Designing a minibinder against SH3 domain-binding glutamic acid-rich-like protein

The target is SH3 domain-binding glutamic acid-rich-like protein, or possibly one domain of it, from the fish group Clupeocephala. Its binding site combines the face of a helix near the N-terminus with a set of strands that offer backbone hydrogen bonds among hydrophobic side chains.

Target sequence: MIGSLFLSPLQVKKRQQAVVGFLESNRISFQEVDITNVEERRLWMYQHIPPEKHPDKGNPLPPQIFNGDCYCGDYEDFFQSKENNTVFTFLGLSSPPSVKV

Starting binder, 91 residues: NNVRNRPYPSPELEPYRKIIDKIVDKYLDIREKVLKFFEKILKKLGDSISDFILKIIELIIEILEIIEKILMKIYDFLYDAEPIWYIQINN

A model of the two together, with the target as the first chain:
Amino acid sequence: MIGSLFLSPLQVKKRQQAVVGFLESNRISFQEVDITNVEERRLWMYQHIPPEKHPDKGNPLPPQIFNGDCYCGDYEDFFQSKENNTVFTFLGLSSPPSVKV
Amino acid sequence: NNVRNRPYPSPELEPYRKIIDKIVDKYLDIREKVLKFFEKILKKLGDSISDFILKIIELIIEILEIIEKILMKIYDFLYDAEPIWYIQINN
């Protein structure tokens, strides 16, 4: 009757926007890929997610994050990287340059 | 990789995006607490829970669904959101 502690659709949208907002605010170039109508993009996504991260059933939850062809992780991985101050490493990007003397 | 920009978000809407973010965060926090509370009650009482209390729980869940539907429409408008299955950084 109440099985609704599952992730709400609104929370999924918010998670997607959190990742996109971070990339936009840091001026990181990216693209958003909808796989709904393009089997080729869906297969590419599945082929580039590590097998240990594949769900037992269904599609992986959005967002899934890539740098080029390299898998970065999902939202939980992104969130943890921000908490640990390792988000640029997680995204496979150079950290902002340190101030040099 | 080609640089692909999201459609430019209208900067005049930015204050409203901040407001909707706060409202959505509060809604999701309240939703989680309410649903966890109902789950605990149902687990603890099982078949002993009265039909009247079950109807109240159902009504509250319906109200939450209506609220979420409204918030989702506002959120989609303010962010010009589309379904996203993956994000690919262009490096």
């Amino acid at each position: 009757m109440i099985g609704s502690l599952f992730l709400s659709p609104l929370q999924v949208k918010k998670r997607q926007q959190a990742v996109v907002g971070f990339l936009e605010s840091n001026r990181i170039s990216f693209q958003e890929v909808d796989i709904t109508n393009v089997e080729e993009r869906r297969l590419w996504m599945y082929q580039h997610i590590p097998p240990e991260k594949h769900p037992d059933k269904g599609n992986p939850l959005p967002p899934q994050i890539f740098n080029g062809d390299c898998y970065c992780g999902d939202y939980e991985d992104f969130f943890q990287s921000k908490e640990n101050n390792t988000v640029f490493t997680f995204l496979g990007l150079s950290s902002p340059p340190s101030v040099k003397v | 990789n080609n640089v692909r920009n999201r459609p430019y978000p209208s900067p005049e809407l930015e204050p409203y995006r901040k407001i909707i973010d706060k409202i959505v965060d509060k809604y999701l926090d309240i939703r989680e607490k309410v649903l966890k509370f109902f789950e605990k009650i149902l687990k603890k009482l099982g078949d002993s829970i009265s039909d009247f209390i079950l109807k109240i729980i159902e009504l509250i869940i319906e109200i939450l669904e209506i609220i979420e539907k409204i918030l989702m429409k506002i959120y989609d408008f303010l962010y010009d959101a589309e379904p996203i299955w993956y994000i690919q950084i262009n490096n």

At the start, the binder's two helices gather around target Leu10, Lys13 and Lys14. Its C-terminal strand, residues 85 to 89, pairs with target Gln31 and Val33 on one side and Gln64 and Phe66 on the other. All structures and effects on binding described here are computational predictions, with no laboratory measurement behind them. Each design is compared with the reference, meaning the best one so far.

1. If the binder takes on R31K, F38Y and Y79N, its engagement with the target is predicted to be impaired. In the binder's helices, Arg31 lies against target Ser8 and Tyr79 against target Gln17, while Phe38 has no steady partner. The altered binder cannot be placed reliably, so the contacts do not reveal which change is responsible.

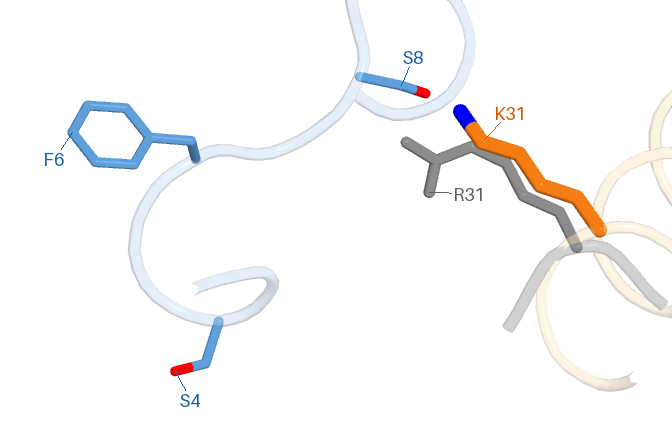
R31K near target Ser4, Phe6 and Ser8, with the old side chain gray, the new one orange and target residues blue. Each close-up shows one of several predicted models, with close polar atoms joined by dashes; the description keeps to bonds found in a majority of the models.

2. If R6F, L28H and Y75M are made, binding is expected to be poorer. Binder Arg6 only grazes target Glu24, but Leu28 meets target Gln11, and Tyr75 spreads across target Leu10, Lys13, Lys14 and Gln17. Giving up that leucine and that broad ring could loosen the helical interface, though the new pose is too uncertain to tell.

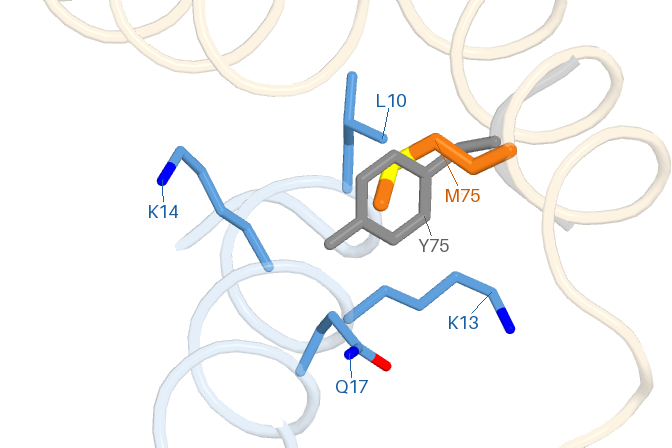
Y75M, laid onto the earlier pose, with target Leu10, Lys13, Lys14 and Gln17.

3. The predicted outcome of I87L for engagement is essentially no change. Leucine keeps the binder strand's backbone bonds to target Gln64 and Phe66, still rests on target Val19 and Phe30, and also reaches target Val20 and Glu32. The site seems to accept either shape at this size, and the reference retains isoleucine.

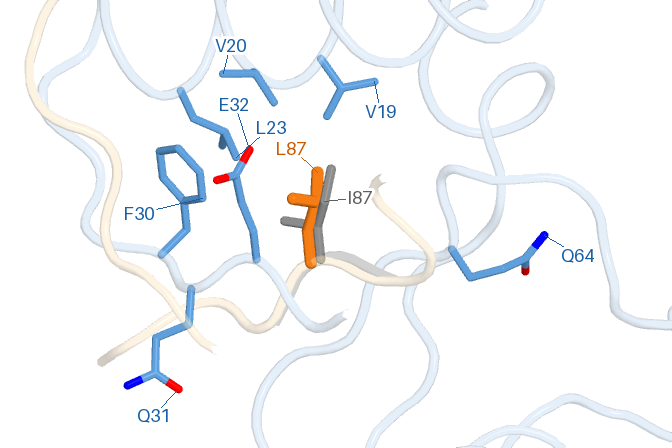
I87L among target Val19, Val20, Phe30 and Glu32.

4. The binder is changed by L28E, Y86I and N91H, and what follows for modelled binding is impairment. Binder Tyr86 covers a hydrophobic patch including target Val33, Ile35, Trp44, Met45 and Phe66, which isoleucine may fill less well. Binder Leu28, beside target Gln11, becomes charged, while terminal Asn91 has little contact to lose. No dependable pose emerges to test these explanations.

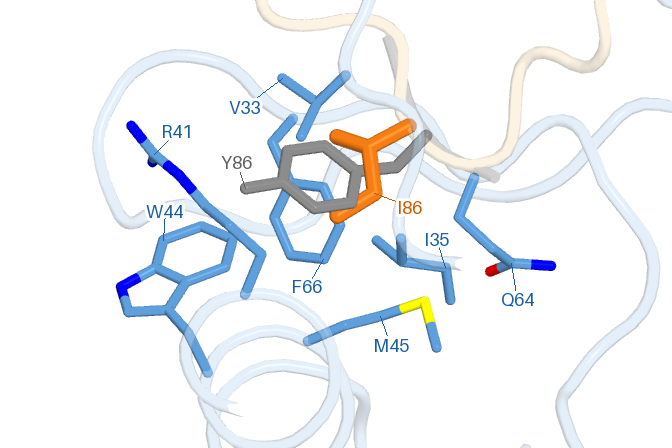
Y86I with target Val33, Ile35, Trp44, Met45 and Phe66.

5. With P83N, the binder is predicted to bind more avidly. In the loop before the binder's strand, proline hardly reaches target Asp34, whereas asparagine settles against it. Further along, binder Gln88 and Ile89 gain contact with target Phe66, although Ile89 loses a backbone bond to target Gly68. Releasing proline's backbone constraint may help the strand seat itself. This becomes the reference.

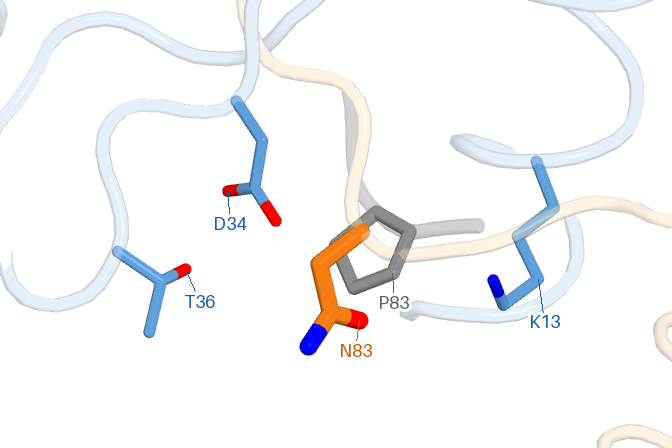
P83N near target Lys13, Asp34 and Thr36.

6. If the binder takes on V24W and N90S, computed engagement is severely impaired. Binder Val24 fits against target Leu10 and Lys14, where tryptophan may be too bulky. Binder Asn90 hydrogen-bonds to target Ser29 and lies along target Phe30 and Gln31, a span serine may not cover. Either could matter, but the complex is no longer modelled with confidence.

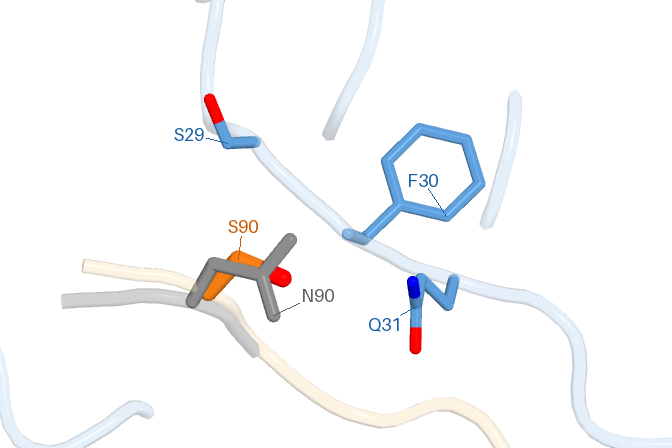
N90S beside target Ser29, Phe30 and Gln31.

7. If D25Y and I87V are made, binding is predicted to be poorer. In the first helix, binder Asp25 forms a salt bridge with target Lys14, and tyrosine offers no lasting contact in its place. Valine at binder position 87 keeps the backbone pairing but falls short of target Val19. Both the missing charge and the smaller hydrophobic surface are plausible costs.

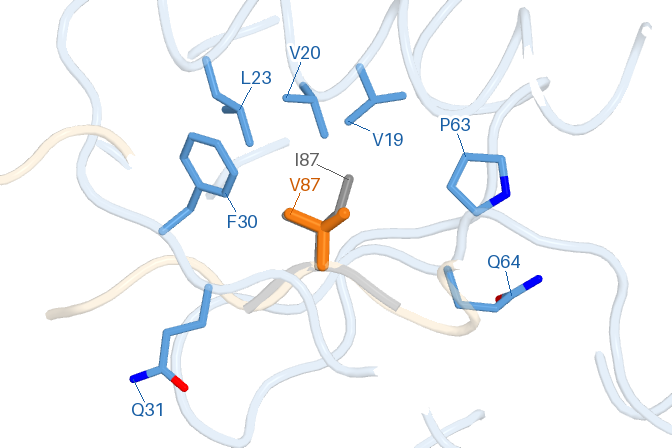
I87V with target Val19, Phe30 and Gln64.

8. The expected outcome of R6T and D25S for engagement is a loss. In the current reference, Arg6 in the binder's N-terminal loop forms a salt bridge with target Glu32; threonine merely brushes target Glu24. Binder Ser25 still hydrogen-bonds to target Lys14 but cannot complement its charge. Losing either ion pair could account for the result.

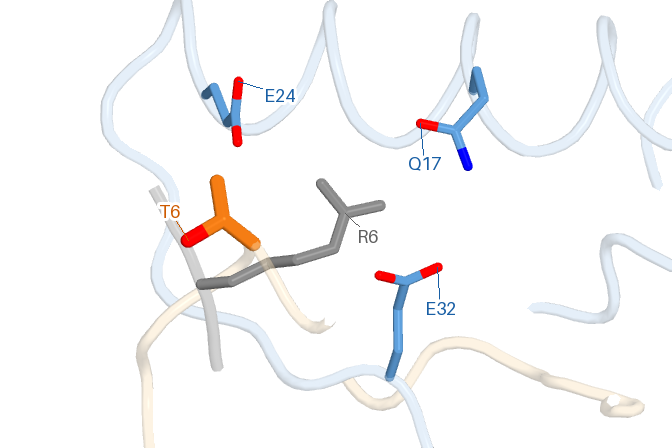
R6T with target Gln17, Glu24 and Glu32.

9. The binder is changed by M72S and N83T, with no net effect on predicted binding. Serine gives up most of binder Met72's packing against target Pro9, Leu10 and Lys13, and Thr83 no longer rests on target Asp34. The contacts alone would suggest a loss, so neither interaction appears essential. The reference stands.

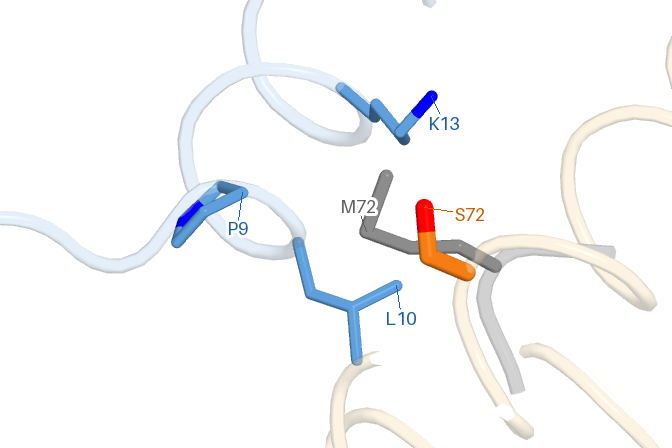
M72S facing target Pro9, Leu10 and Lys13.

10. With R4L and R31S, the binder is expected to bind less avidly. Binder Arg4 forms a salt bridge with target Glu32, and binder Arg31 extends from the first helix to target Ser8. Neither replacement holds a steady contact, suggesting that arginine's charge or reach is useful in at least one of these places.

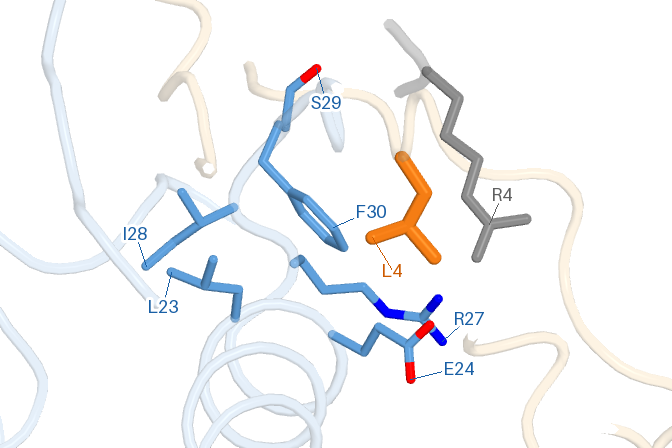
R4L, with the old binder laid onto the new pose, near target Glu24, Arg27 and Phe30.

11. If the binder takes on Y86M, engagement is predicted to be preserved. Methionine keeps the backbone bond to target Val33 and the packing against target Val33, Trp44, Met45 and Phe66, while letting go of target Ile35 and Gln64. A long, flexible hydrophobic side chain can apparently stand in for the ring. With no clear gain, Tyr86 stays in the reference.

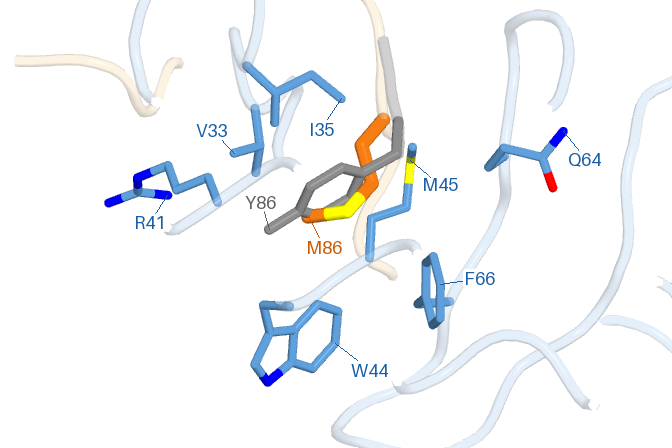
Y86M against target Val33, Trp44, Met45 and Phe66.

12. If N2P and W85D are made, binding is expected to be better. In the reference, binder Trp85 only skims the target. Aspartate makes backbone pairings with target Val33 and Gln64 and hydrogen-bonds to the backbone of target Ile35, which may outweigh the nearby like charge of target Asp34. Binder position 2 goes from glancing contacts to no steady ones, but proline could shape the loop, so the credit cannot be divided. Both changes enter the reference.

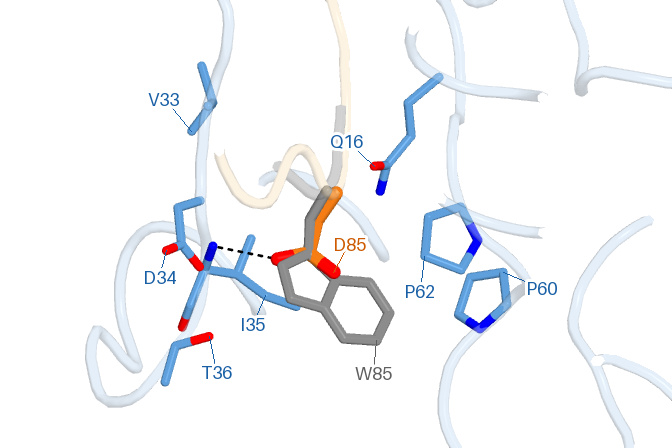
W85D beside target Val33, Asp34 and Ile35.

13. The computed outcome of D21N and D85G for engagement is a loss. Binder Asn21, in the first helix, gains a hydrogen bond to target Lys14, but Gly85 loses the bonds to target Val33, Ile35 and Gln64. Glycine's flexibility may fray the start of the strand, even with the charge repulsion gone. Binder Arg4 also loses its salt bridge to target Glu32.

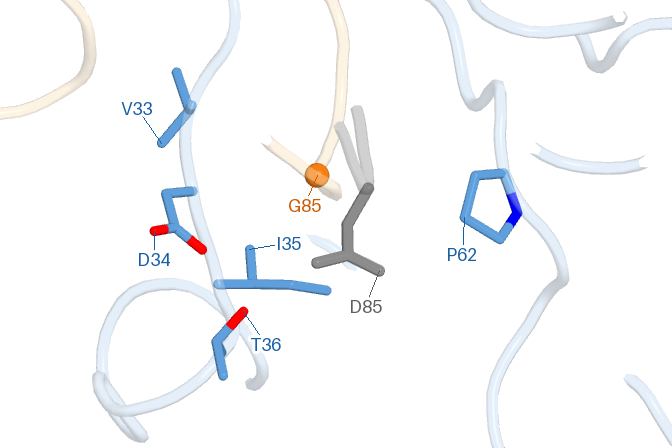
D85G with target Val33, Asp34, Ile35 and Pro62.

14. The binder is changed by E68D and M72I, and the predicted consequence is impaired binding. Both sit in its second helix. Binder Glu68 hydrogen-bonds to the backbone of target Leu10, which aspartate scarcely reaches. Binder Ile72 keeps methionine's contacts with target Pro9 and Leu10 but misses target Lys13. This design alone cannot separate the effects.

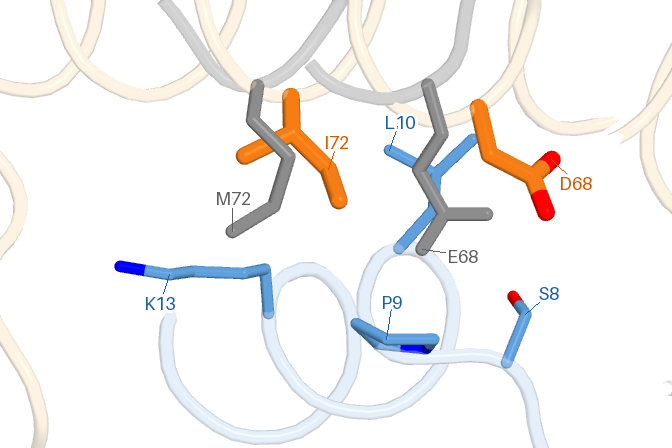
M72I and E68D with target Ser8, Pro9, Leu10 and Lys13.

15. With E68D alone, the binder is predicted to bind less avidly. The bond to the backbone of target Leu10 disappears again, and binder Tyr75 also loses contact with that leucine. Since the charge is unchanged, length is the likely issue: glutamate's extra methylene brings the carboxylate to the start of the target helix.

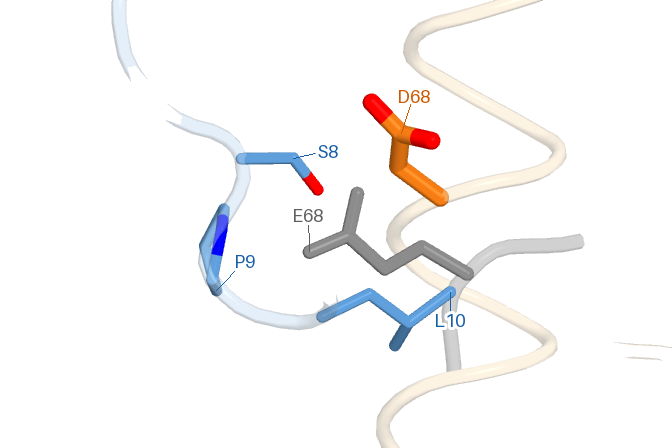
E68D near target Ser8, Pro9 and Leu10.

16. If the binder takes on M72I, Y75F and I84A, engagement is expected to be enhanced. Binder Ile72 keeps methionine's partners, Phe75 loses target Leu10, and Ala84 loses target Gln16 while staying against target Glu32. These local contacts do not explain a gain. However, binder Pro2 and Arg4 now make backbone bonds to target Asp34 and Glu32, respectively, and binder Arg6 hydrogen-bonds to target Gln17, although binder Val3 loses its pairing with target Phe30. Together the changes may let the N-terminal loop settle better, and all three enter the reference.

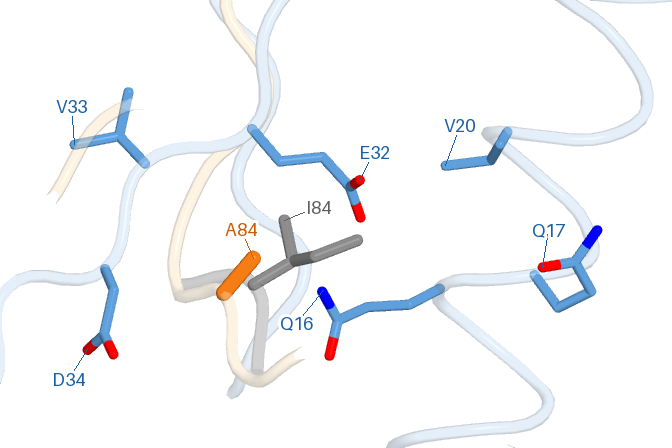
I84A near target Gln16, Glu32 and Asp34.

17. If N5S and R6F are made, binding is predicted to be poorer. Serine loses binder Asn5's hydrogen bond to target Gln31. Phenylalanine lies against target Arg27, giving up binder Arg6's salt bridge to target Glu32 and hydrogen bond to target Gln17. The backbone bonds from binder Pro2 and Arg4 go too, suggesting that one or both polar side chains hold the loop in register.

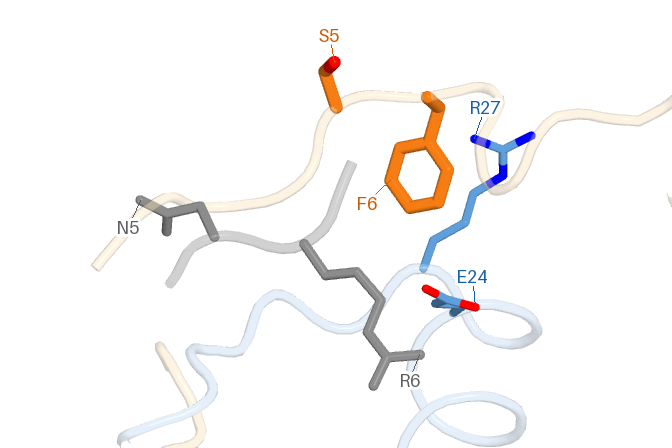
R6F and N5S, with the old binder laid onto the new pose, near target Glu24 and Arg27.

The best overall is design 16, carrying N2P, M72I, Y75F, P83N, I84A and W85D. It is predicted to bind far better than the starting binder, and its interface is modelled with confidence.

Final binder: NPVRNRPYPSPELEPYRKIIDKIVDKYLDIREKVLKFFEKILKKLGDSISDFILKIIELIIEILEIIEKILIKIFDFLYDAENADYIQINN

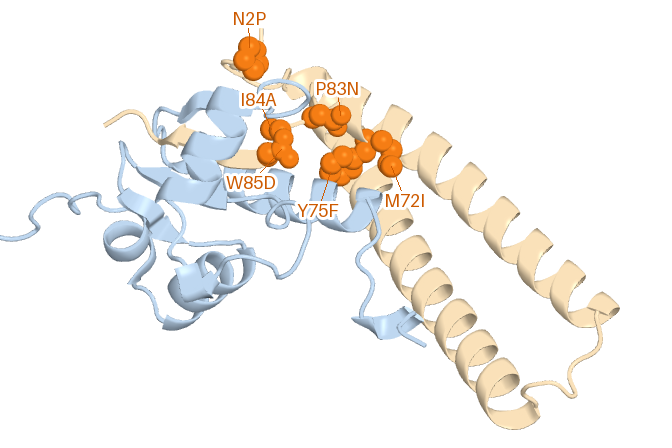
The final complex, with the target pale blue, the binder pale orange and side chains that differ from the start as orange spheres.

The predictions favor a binder whose C-terminal strand pairs with the target's strands and presents substantial hydrophobic side chains: tyrosine or methionine at position 86, and isoleucine or leucine at 87. Leading into it, asparagine is favored over proline at 83. Binder Ala84 and Asp85 belong to improved combinations, and Asn90 hydrogen-bonds at the far end. Glycine at 85, isoleucine at 86 and valine at 87 are suspect, though each is tested only alongside other changes.

On the binder's helices, the clearest preference is for glutamate over aspartate at 68, within reach of the backbone of target Leu10. Grouped changes also support keeping an acid at 25 opposite target Lys14, modest aliphatic residues at 24 and 28, arginine at 31 and an aromatic ring at 75, while 72 appears tolerant. In the N-terminal loop, the predictions favor keeping binder Arg4, Asn5 and Arg6 alongside target Gln31 and Glu32, and avoiding replacements that strip away their charge or hydrogen-bonding reach.